The target is a CARDB domain-containing protein from unclassified Halobacteriales, and the sequence here may be just one domain of it. Its binding site lies mostly on strands, where Tyr29, Phe46 and Leu47 offer nonpolar surface among polar and charged residues such as Glu31, Glu33, Lys35, Asp48, Asn49 and Arg81. Loops add Asp28 and Leu86.

Target sequence: MVREDEDSGAETVKVEGEAENVSGGELDYAEVEVKFYEGDTLAESFLDNINGWSAGETWAFEVQYSGIGEDAAAITDYEIRAGTSL

Starting binder, an antibody Fv: VH: QVQLQQSGAEVKKPGESLKISCEASGYNLTNLWIGWVRQMPGKGLEWMGIIFLKNDFTRYSPPFQGQVTITADRSITTAYLEWSSLKASDTAMYYCARHVHSWDDYYLDPWGQGTLVTVSS VL: DIQMTQSPDSLAVSLGERATINCESSQTIYDDYDDKNYLAWYQQKPGQPPKLLISWASRRASGVPDRFSGSGSGTSFTLTISSLQAEDVAVYYCQQLLDLLGTFGQGTRLEIK

Predicted complex (target, then binder):
Amino acid sequence: MVREDEDSGAETVKVEGEAENVSGGELDYAEVEVKFYEGDTLAESFLDNINGWSAGETWAFEVQYSGIGEDAAAITDYEIRAGTSL
Amino acid sequence: QVQLQQSGAEVKKPGESLKISCEASGYNLTNLWIGWVRQMPGKGLEWMGIIFLKNDFTRYSPPFQGQVTITADRSITTAYLEWSSLKASDTAMYYCARHVHSWDDYYLDPWGQGTLVTVSS
Amino acid sequence: DIQMTQSPDSLAVSLGERATINCESSQTIYDDYDDKNYLAWYQQKPGQPPKLLISWASRRASGVPDRFSGSGSGTSFTLTISSLQAEDVAVYYCQQLLDLLGTFGQGTRLEIK
């Protein structure tokens, strides 16, 4: 979890990472979904996705919480899930 | 609550182009998926395709691939359905719907009010 | 792609009686990974857009009366109206959502006998 402009009205928070397609073939579709939490309370979930993910290719995903400032500062934790539903 | 407002009914001739719209409004529009559904007169619901407004990712049902274009303008939270050359067989009601797409929830809600497209000579 | 077949195409049921609508998929729409059946049910009344009734095969949407219930798993699913009311006259659709091609069943028209 990455924060920018901490302790300001422009504070933001995101989850970023990298995934490699090791399936041996092209994946037609993939997604990551992130649930952002204020303590134990779900604030909201967001996703990033990719169309046509080549074998061996690394995908750099980024999932940003839409709240800023105090709303972003209140986020304390997250959960992440990946899927390739096609 | 999310609401979907579609553009008004259209009366067109074969060969004309058309672009109809579905504008989303309300709370928490950041993960907006909009699907399009055709209902020909007296017929059932047909899935046409879907768009993710964040990055314009699209997927079409096979019968509609290459027949229509789904686009979006995320700055005004609006999806579009476009024909370059209408046919009489395009006469139908067209619905948009928000596809709720998360590991907790997976369904179409809400639906727009529909846009009636009539194509006749 | 996944085909959805409803049965019957139409049925007539007396007020207060049970109505049963079936939906069958050409392949499983159950996902072992998340233990979910990717099926929704919709109601469409004349001149109106469809309305969500059931998600995840059995979860009733907010504001949907208790007389509506969904069941089934894998390839076979059922929508049940336990005591038919006059306002339940509509066409009912199932939809698979396992993939982004979102296939609907052909619809079942429910009428008062």
């Amino acid at each position: 979890m990455v924060r920018e402009d901490e302790d300001s009205g422009a504070e933001t928070v995101k989850v970023e990472g990298e995934a490699e397609n090791v399936s041996g073939g092209e994946l037609d579709y993939a997604e990551v979904e992130v649930k952002f939490y204020e303590g134990d309370t779900l604030a909201e979930s967001f996703l990033d996705n990719i169309n046509g993910w080549s074998a061996g290719e690394t995908w750099a995903f980024e999932v940003q919480y839409s709240g800023i400032g105090e709303d972003a500062a209140a986020i304390t934790d997250y959960e992440i899930r990946a899927g390739t539903s096609l | 609550q999310v609401q979907l407002q579609q553009s008004g009914a259209e009366v067109k001739k074969p060969g004309e182009s058309l672009k109809i719209s579905c504008e989303a409004s309300g709370y928490n529009l950041t993960n907006l998926w909009i699907g399009w559904v055709r209902q020909m007169p007296g017929k059932g619901l047909e899935w046409m395709g879907i768009i993710f407004l964040k990055n314009d990712f699209t997927r079409y049902s096979p019968p509609f691939q290459g027949q229509v274009t789904i686009t979006a303008d995320r700055s005004i939270t609006t999806a579009y359905l476009e024909w370059s050359s209408l046919k009489a067989s395009d006469t139908a009601m067209y619905y948009c719907a928000r596809h709720v797409h998360s590991w907790d929830d997976y369904y179409l809600d809400p639906w727009g009010q529909g846009t009636l497209v009539t194509v006749s000579s | 792609d996944i085909q959805m077949t409803q049965s019957p195409d139409s049925l007539a049921v007396s007020l207060g009686e049970r109505a049963t609508i079936n939906c069958e998929s050409s392949q499983t729409i159950y996902d072992d990974y998340d233990d979910k059946n990717y099926l929704a049910w919709y109601q469409q009344k004349p001149g109106q857009p469809p309305k969500l009734l059931i998600s995840w095969a059995s979860r009733r949407a907010s504001g949907v009366p208790d007389r509506f219930s969904g069941s089934g798993s894998g390839t076979s699913f059922t929508l049940t109206i336990s005591s038919l009311q006059a306002e339940d006259v509509a066409v009912y659709y199932c939809q698979q959502l396992l993939d982004l091609l979102g296939t609907f069943g052909q619809g079942t028209r429910l009428e008062i006998k």

Numbering is sequential along each chain. Binder residues carry a VH or VL label, and unlabelled residues are the target's. All structures and binding effects here are computed estimates that experiments would have to confirm.

In the starting model, CDR-H1 and CDR-H2 cover the target strand around Leu47. CDR-H3 meets the charged patch, with VH Trp103 lying against Glu33, Lys35, Glu79, Ile80 and Arg81, while CDR-L3 reaches Tyr29 and Leu86. Each mutant is compared with the parent sequence, meaning the best design so far.

Swap in VH Trp33 to Tyr, VH Phe52 to His, VL Asp99 to Asn and VL Leu100 to Ala, and the Fv is predicted to end up a weaker binder. In the parent sequence both VH aromatics rest on Leu47, with VH Phe52 also reaching Asn49. Both VL residues touch Leu86, and VL Leu100 also meets Tyr29. The mutant cannot be placed reliably. Smaller or more polar side chains plausibly cover these nonpolar spots less well, but no single mutation can be blamed.

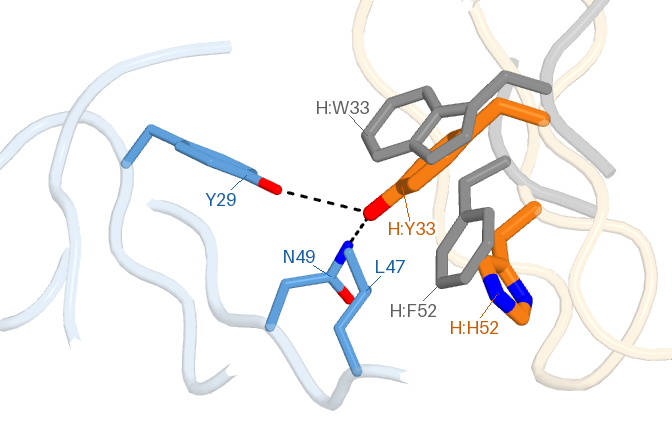
VH Trp33 to Tyr and VH Phe52 to His near Tyr29, Leu47 and Asn49, with old side chains gray, new ones orange and target residues blue. In every panel, a dashed line is a polar contact in that particular model; the description keeps to bonds found in a majority of the models.

As a result of VH His101 to Tyr, predicted affinity toward the target drops. This CDR-H3 histidine lies against Glu31 and hydrogen bonds to it. The mutant's binding geometry is uncertain, but the longer tyrosine may be unable to put its hydroxyl where the compact imidazole meets the carboxylate.

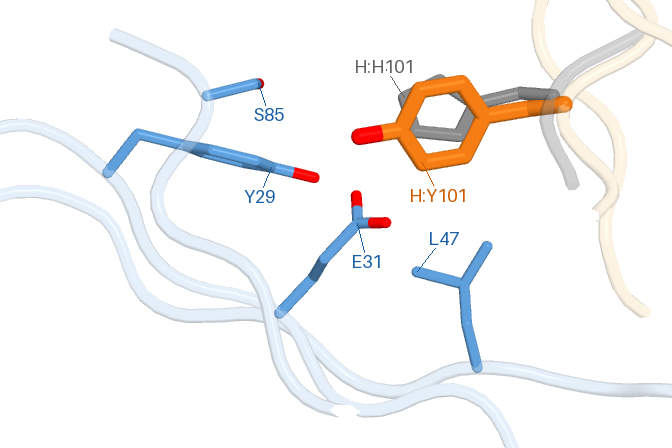
VH His101 to Tyr, overlaid on the parent sequence's pose, with Tyr29, Glu31, Leu47 and Ser85.

Were the binder to take on VH Thr30 to Val, the computed result would be essentially no change in binding. The two side chains are similar in shape and both lean on Phe46 from CDR-H1, so the threonine hydroxyl seems to add little. Elsewhere, VL Asp99 comes off Leu86. The mutation is not kept.

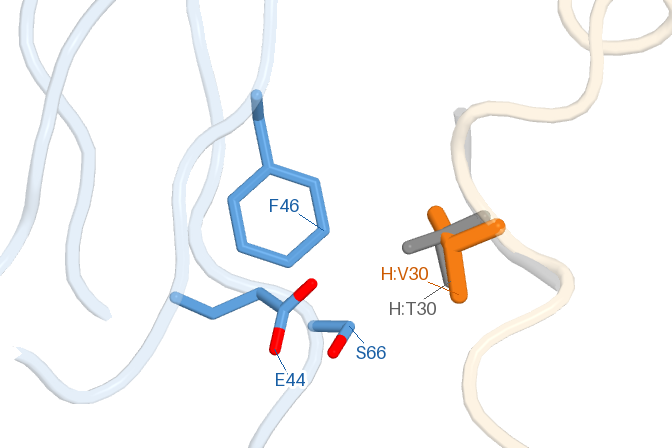
VH Thr30 to Val beside Glu44, Phe46 and Ser66.

With VL Asp34 to Gln and VL Asp99 to Met, the binder is expected to bind about as tightly. In CDR-L1, the salt bridge from VL Asp34 to Arg81 becomes a neutral hydrogen bond. In CDR-L3, methionine only grazes Leu86, which the aspartate rests against. A hydrogen bond may be enough for Arg81, although the two mutations could offset each other. The parent sequence stays.

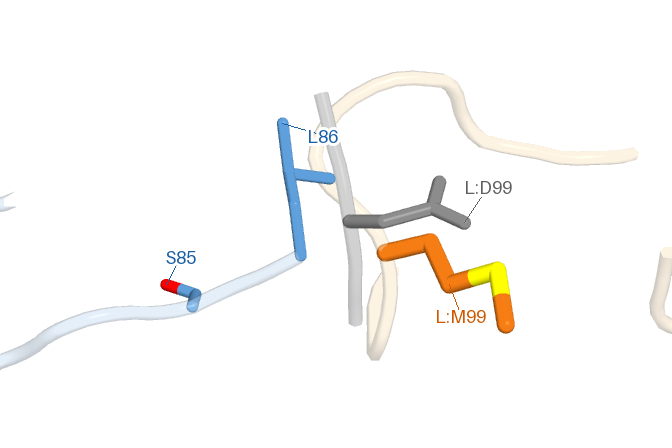
VL Asp99 to Met with Ser85 and Leu86.

Swap in VH Asn28 to Lys and VH Trp33 to Ile, and the modelled binder ends up binding much like the parent sequence. These CDR-H1 positions give up a faint touch on Glu44 and packing against Leu47, respectively, and neither new side chain settles on the target. VH Lys54 also loses its hydrogen bond to the Leu47 backbone. The contacts do not explain why this costs so little, but the tryptophan appears replaceable. Neither mutation is carried forward.

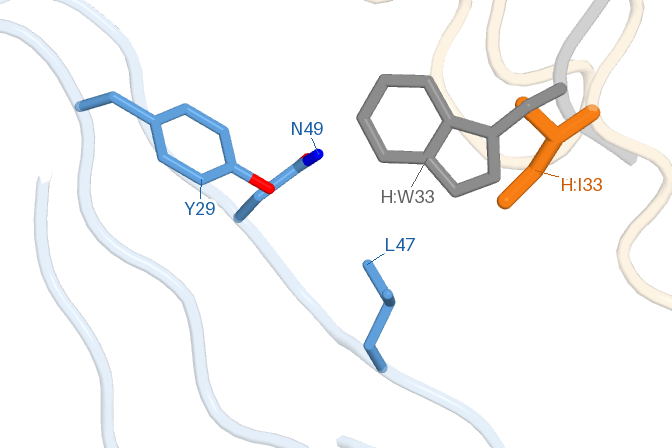
VH Trp33 to Ile near Tyr29, Leu47 and Asn49.

As a result of VH Lys54 to His, predicted affinity is neither clearly gained nor lost. The CDR-H2 lysine forms a salt bridge with Asp48 and hydrogen bonds to the Leu47 backbone, whereas histidine holds no lasting contact. VL Asp99 again leaves Leu86. The lysine's bonds may barely repay the cost of ordering a flexible side chain and stripping its water. Lysine is retained.

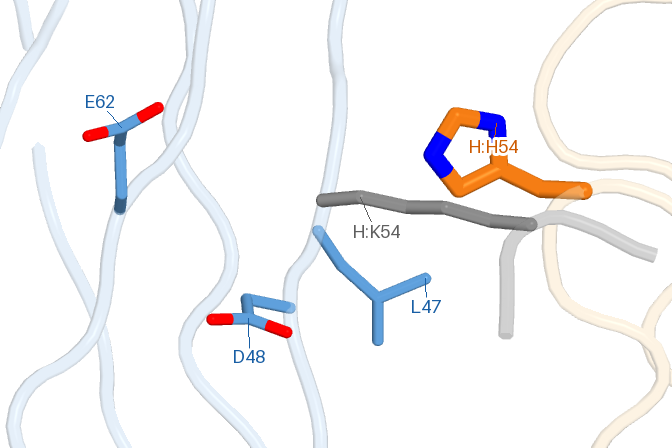
VH Lys54 to His with Leu47, Asp48 and Glu62.

Were the binder to take on VH Asn31 to Asp and VH Phe52 to Ile, the predicted result would be a large loss of binding. VH Asn31 hydrogen bonds to the backbone of Ser45 and Leu47 while resting on Phe46, and VH Phe52 covers Leu47 and Asn49. No dependable complex emerges for the mutant. Aspartate lacks the amide's hydrogen bond donor and would bring a charge against the backbone, while isoleucine lacks the flat ring. Either or both could be responsible.

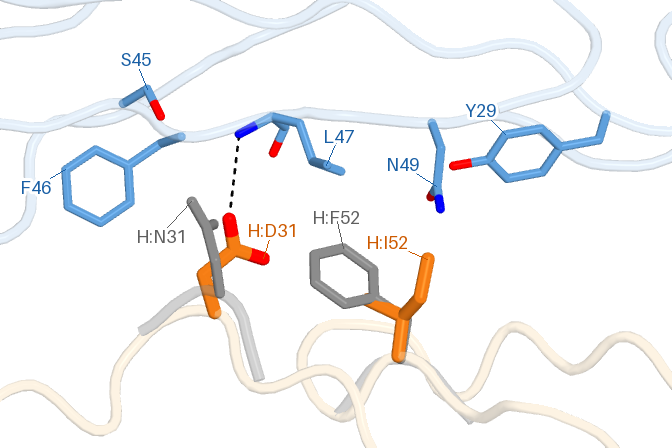
VH Asn31 to Asp and VH Phe52 to Ile with Tyr29, Ser45, Phe46, Leu47 and Asn49.

With VH Asn55 to Glu and VL Tyr33 to Phe, the binder is expected to bind less tightly. VH Asn55 in CDR-H2 hydrogen bonds to Asn49, while VL Tyr33 in CDR-L1 only brushes Arg81. The mutant's placement is too uncertain to read new contacts. A longer, charged side chain may suit Asn49 poorly, though the VL mutation could contribute as well.

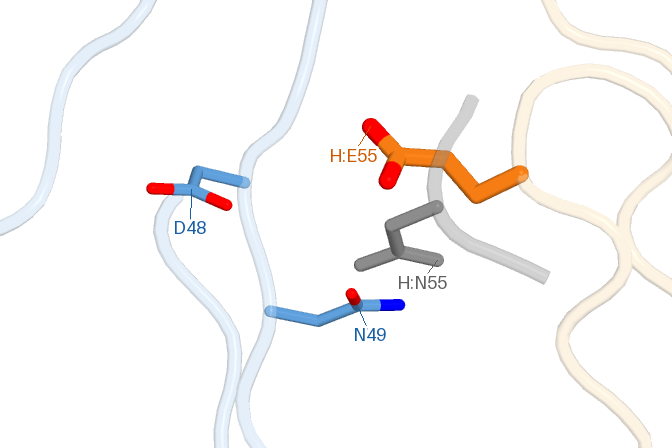
VH Asn55 to Glu beside Asp48 and Asn49.

Swap in VH Thr30 to Asp and VL Leu100 to Phe, and the Fv is predicted to end up a stronger binder. The aspartate keeps threonine's contact with Phe46 and adds a hydrogen bond to Ser66, which valine could not offer. The phenylalanine stays on Tyr29, although both it and VL Asp99 are now off Leu86. The new hydrogen bond, ring-to-ring packing or both may account for the gain. This mutant becomes the parent sequence.

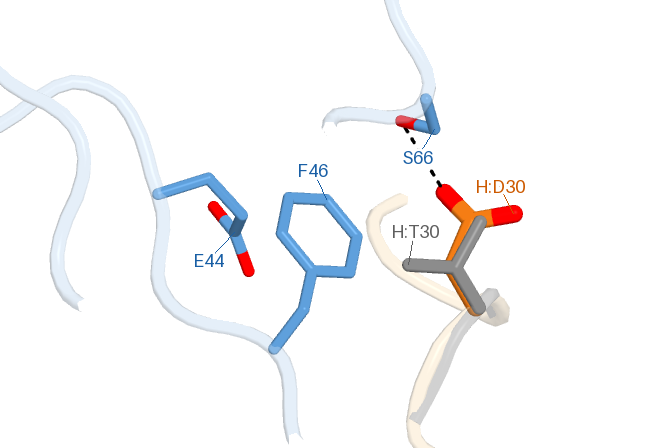
VH Thr30 to Asp with Glu44, Phe46 and Ser66.

As a result of VH Arg59 to Phe, computed affinity stays about level. The CDR-H2 arginine forms a salt bridge with Asp28 and hydrogen bonds to that residue's backbone and to Asn51. Phenylalanine finds no regular partner. The contacts alone do not explain the tie, though water may satisfy these target groups nearly as well. Arginine stays.

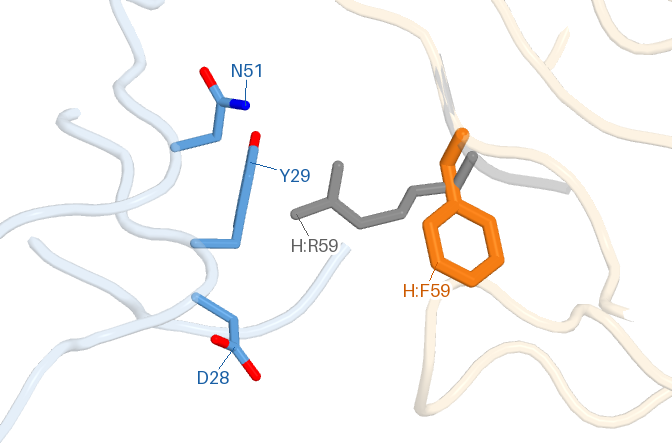
VH Arg59 to Phe near Asp28, Tyr29 and Asn51.

Were the binder to take on VH Asn55 to Lys, the modelled result would be weaker binding. Lysine replaces asparagine's hydrogen bond to Asn49 with one to that residue's backbone and forms a salt bridge with Asp48. Elsewhere, VH Asn28 engages Glu44 and VH Ser102 bonds to Glu33, so the contacts would suggest a gain. Since the glutamate mutant also fares poorly, this position may prefer a short neutral amide to a long side chain of either charge.

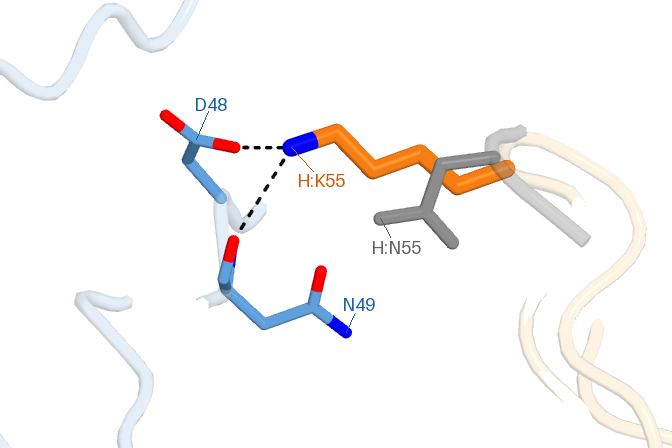
VH Asn55 to Lys beside Asp48 and Asn49.

With VH Phe57 to Asn, the binder is expected to bind far less tightly. This CDR-H2 ring lies against Tyr29 and Asn51, and the mutant has no well-defined bound position. A small polar amide probably cannot replace the broad aromatic face. Because the mutation is made alone, it points directly to VH Phe57 as an anchor.

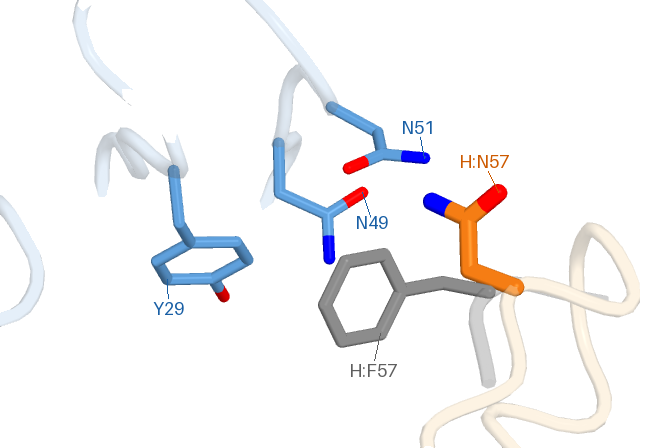
VH Phe57 to Asn, overlaid on the parent sequence's pose, with Tyr29, Asn49 and Asn51.

Swap in VL Ala57 to Asp, and the binder ends up with stronger predicted binding. Neither residue at this CDR-L2 position keeps in contact with the target, but VH Ser102 in CDR-H3 gains hydrogen bonds to Glu33 and Lys35. The effect looks indirect, perhaps through the positioning of CDR-H3 or the local charge. The mutation joins the parent sequence.

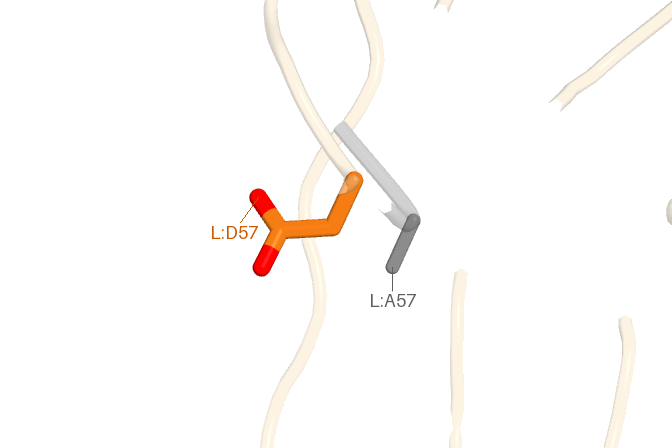
VL Ala57 to Asp, with no target residue close enough to draw.

As a result of VH Ser102 to Thr, predicted affinity falls. Serine's hydrogen bonds to Glu33 and Lys35 disappear, and threonine merely skims Glu33 and Ser45. The hydroxyl is still present, so the added methyl group probably stops it from pointing toward its partners. Serine stays.

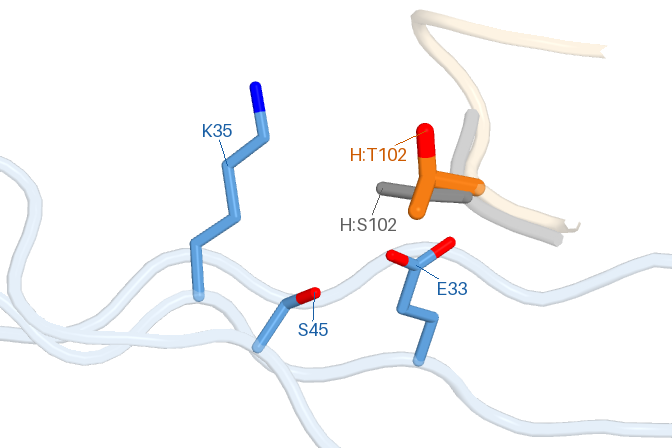
VH Ser102 to Thr with Glu33, Lys35 and Ser45.

Were the binder to take on VH Asn28 to Thr, VH Leu29 to Phe, VL Asp32 to Phe and VL Asp99 to Asn, the predicted result would be an improvement in binding. In the parent sequence VH Asn28 hydrogen bonds to Glu44, whereas threonine settles against Phe46 and Ser66. VH position 29 and VL position 32 hold no persistent target contact before or after, and VL position 99 goes from none to a light touch on Ser85. The new packing or altered loop shapes may help, but the contributions cannot be separated. All four mutations are kept.

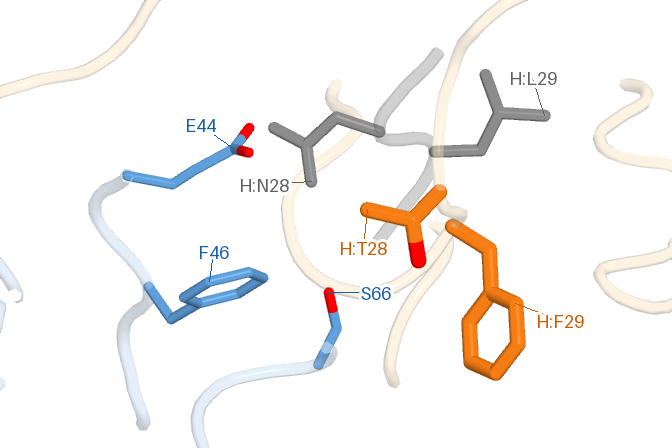
VH Asn28 to Thr and VH Leu29 to Phe with Glu44, Phe46 and Ser66.

This mutant is the best design overall, carrying VH Thr28, VH Phe29, VH Asp30, VL Phe32, VL Asp57, VL Asn99 and VL Phe100. It is predicted to bind far better than the starting Fv, with moderate confidence in the modelled interface.

Final sequence: VH: QVQLQQSGAEVKKPGESLKISCEASGYTFDNLWIGWVRQMPGKGLEWMGIIFLKNDFTRYSPPFQGQVTITADRSITTAYLEWSSLKASDTAMYYCARHVHSWDDYYLDPWGQGTLVTVSS VL: DIQMTQSPDSLAVSLGERATINCESSQTIYDFYDDKNYLAWYQQKPGQPPKLLISWDSRRASGVPDRFSGSGSGTSFTLTISSLQAEDVAVYYCQQLLNFLGTFGQGTRLEIK

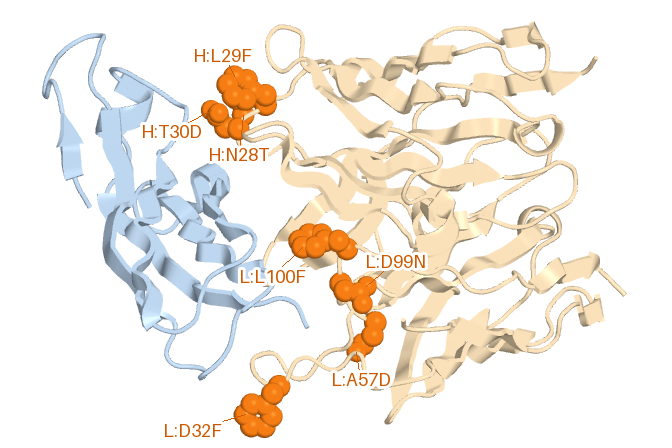
The whole final complex, with the target pale blue, the binder pale orange and side chains that differ from the start as orange spheres.

Against this target, the predictions most directly favor an aromatic ring at VH 57 against Tyr29, histidine at VH 101 for Glu31, a short neutral amide at VH 55 for Asn49, and a small unbranched serine at VH 102 for Glu33 and Lys35. They also favor keeping VH Asn31 on the target backbone and VH Phe52 on Leu47, though neither is changed alone. VH Trp103 and the salt bridge from VH Asp104 to Lys35 appear in both the starting and final models but are untested.

Predicted gains come with aspartate at VL 57, away from the target, and with combinations that place VH Thr28 and VH Asp30 by Phe46 and VL Phe100 on Tyr29. The salt bridges from VH 54, VH 59 and VL 34 appear more negotiable. The predictions argue against trading the CDR-H2 phenylalanines for smaller or polar residues, enlarging VH 101 or VH 102, and putting a long charged side chain at VH 55, even when it adds a salt bridge.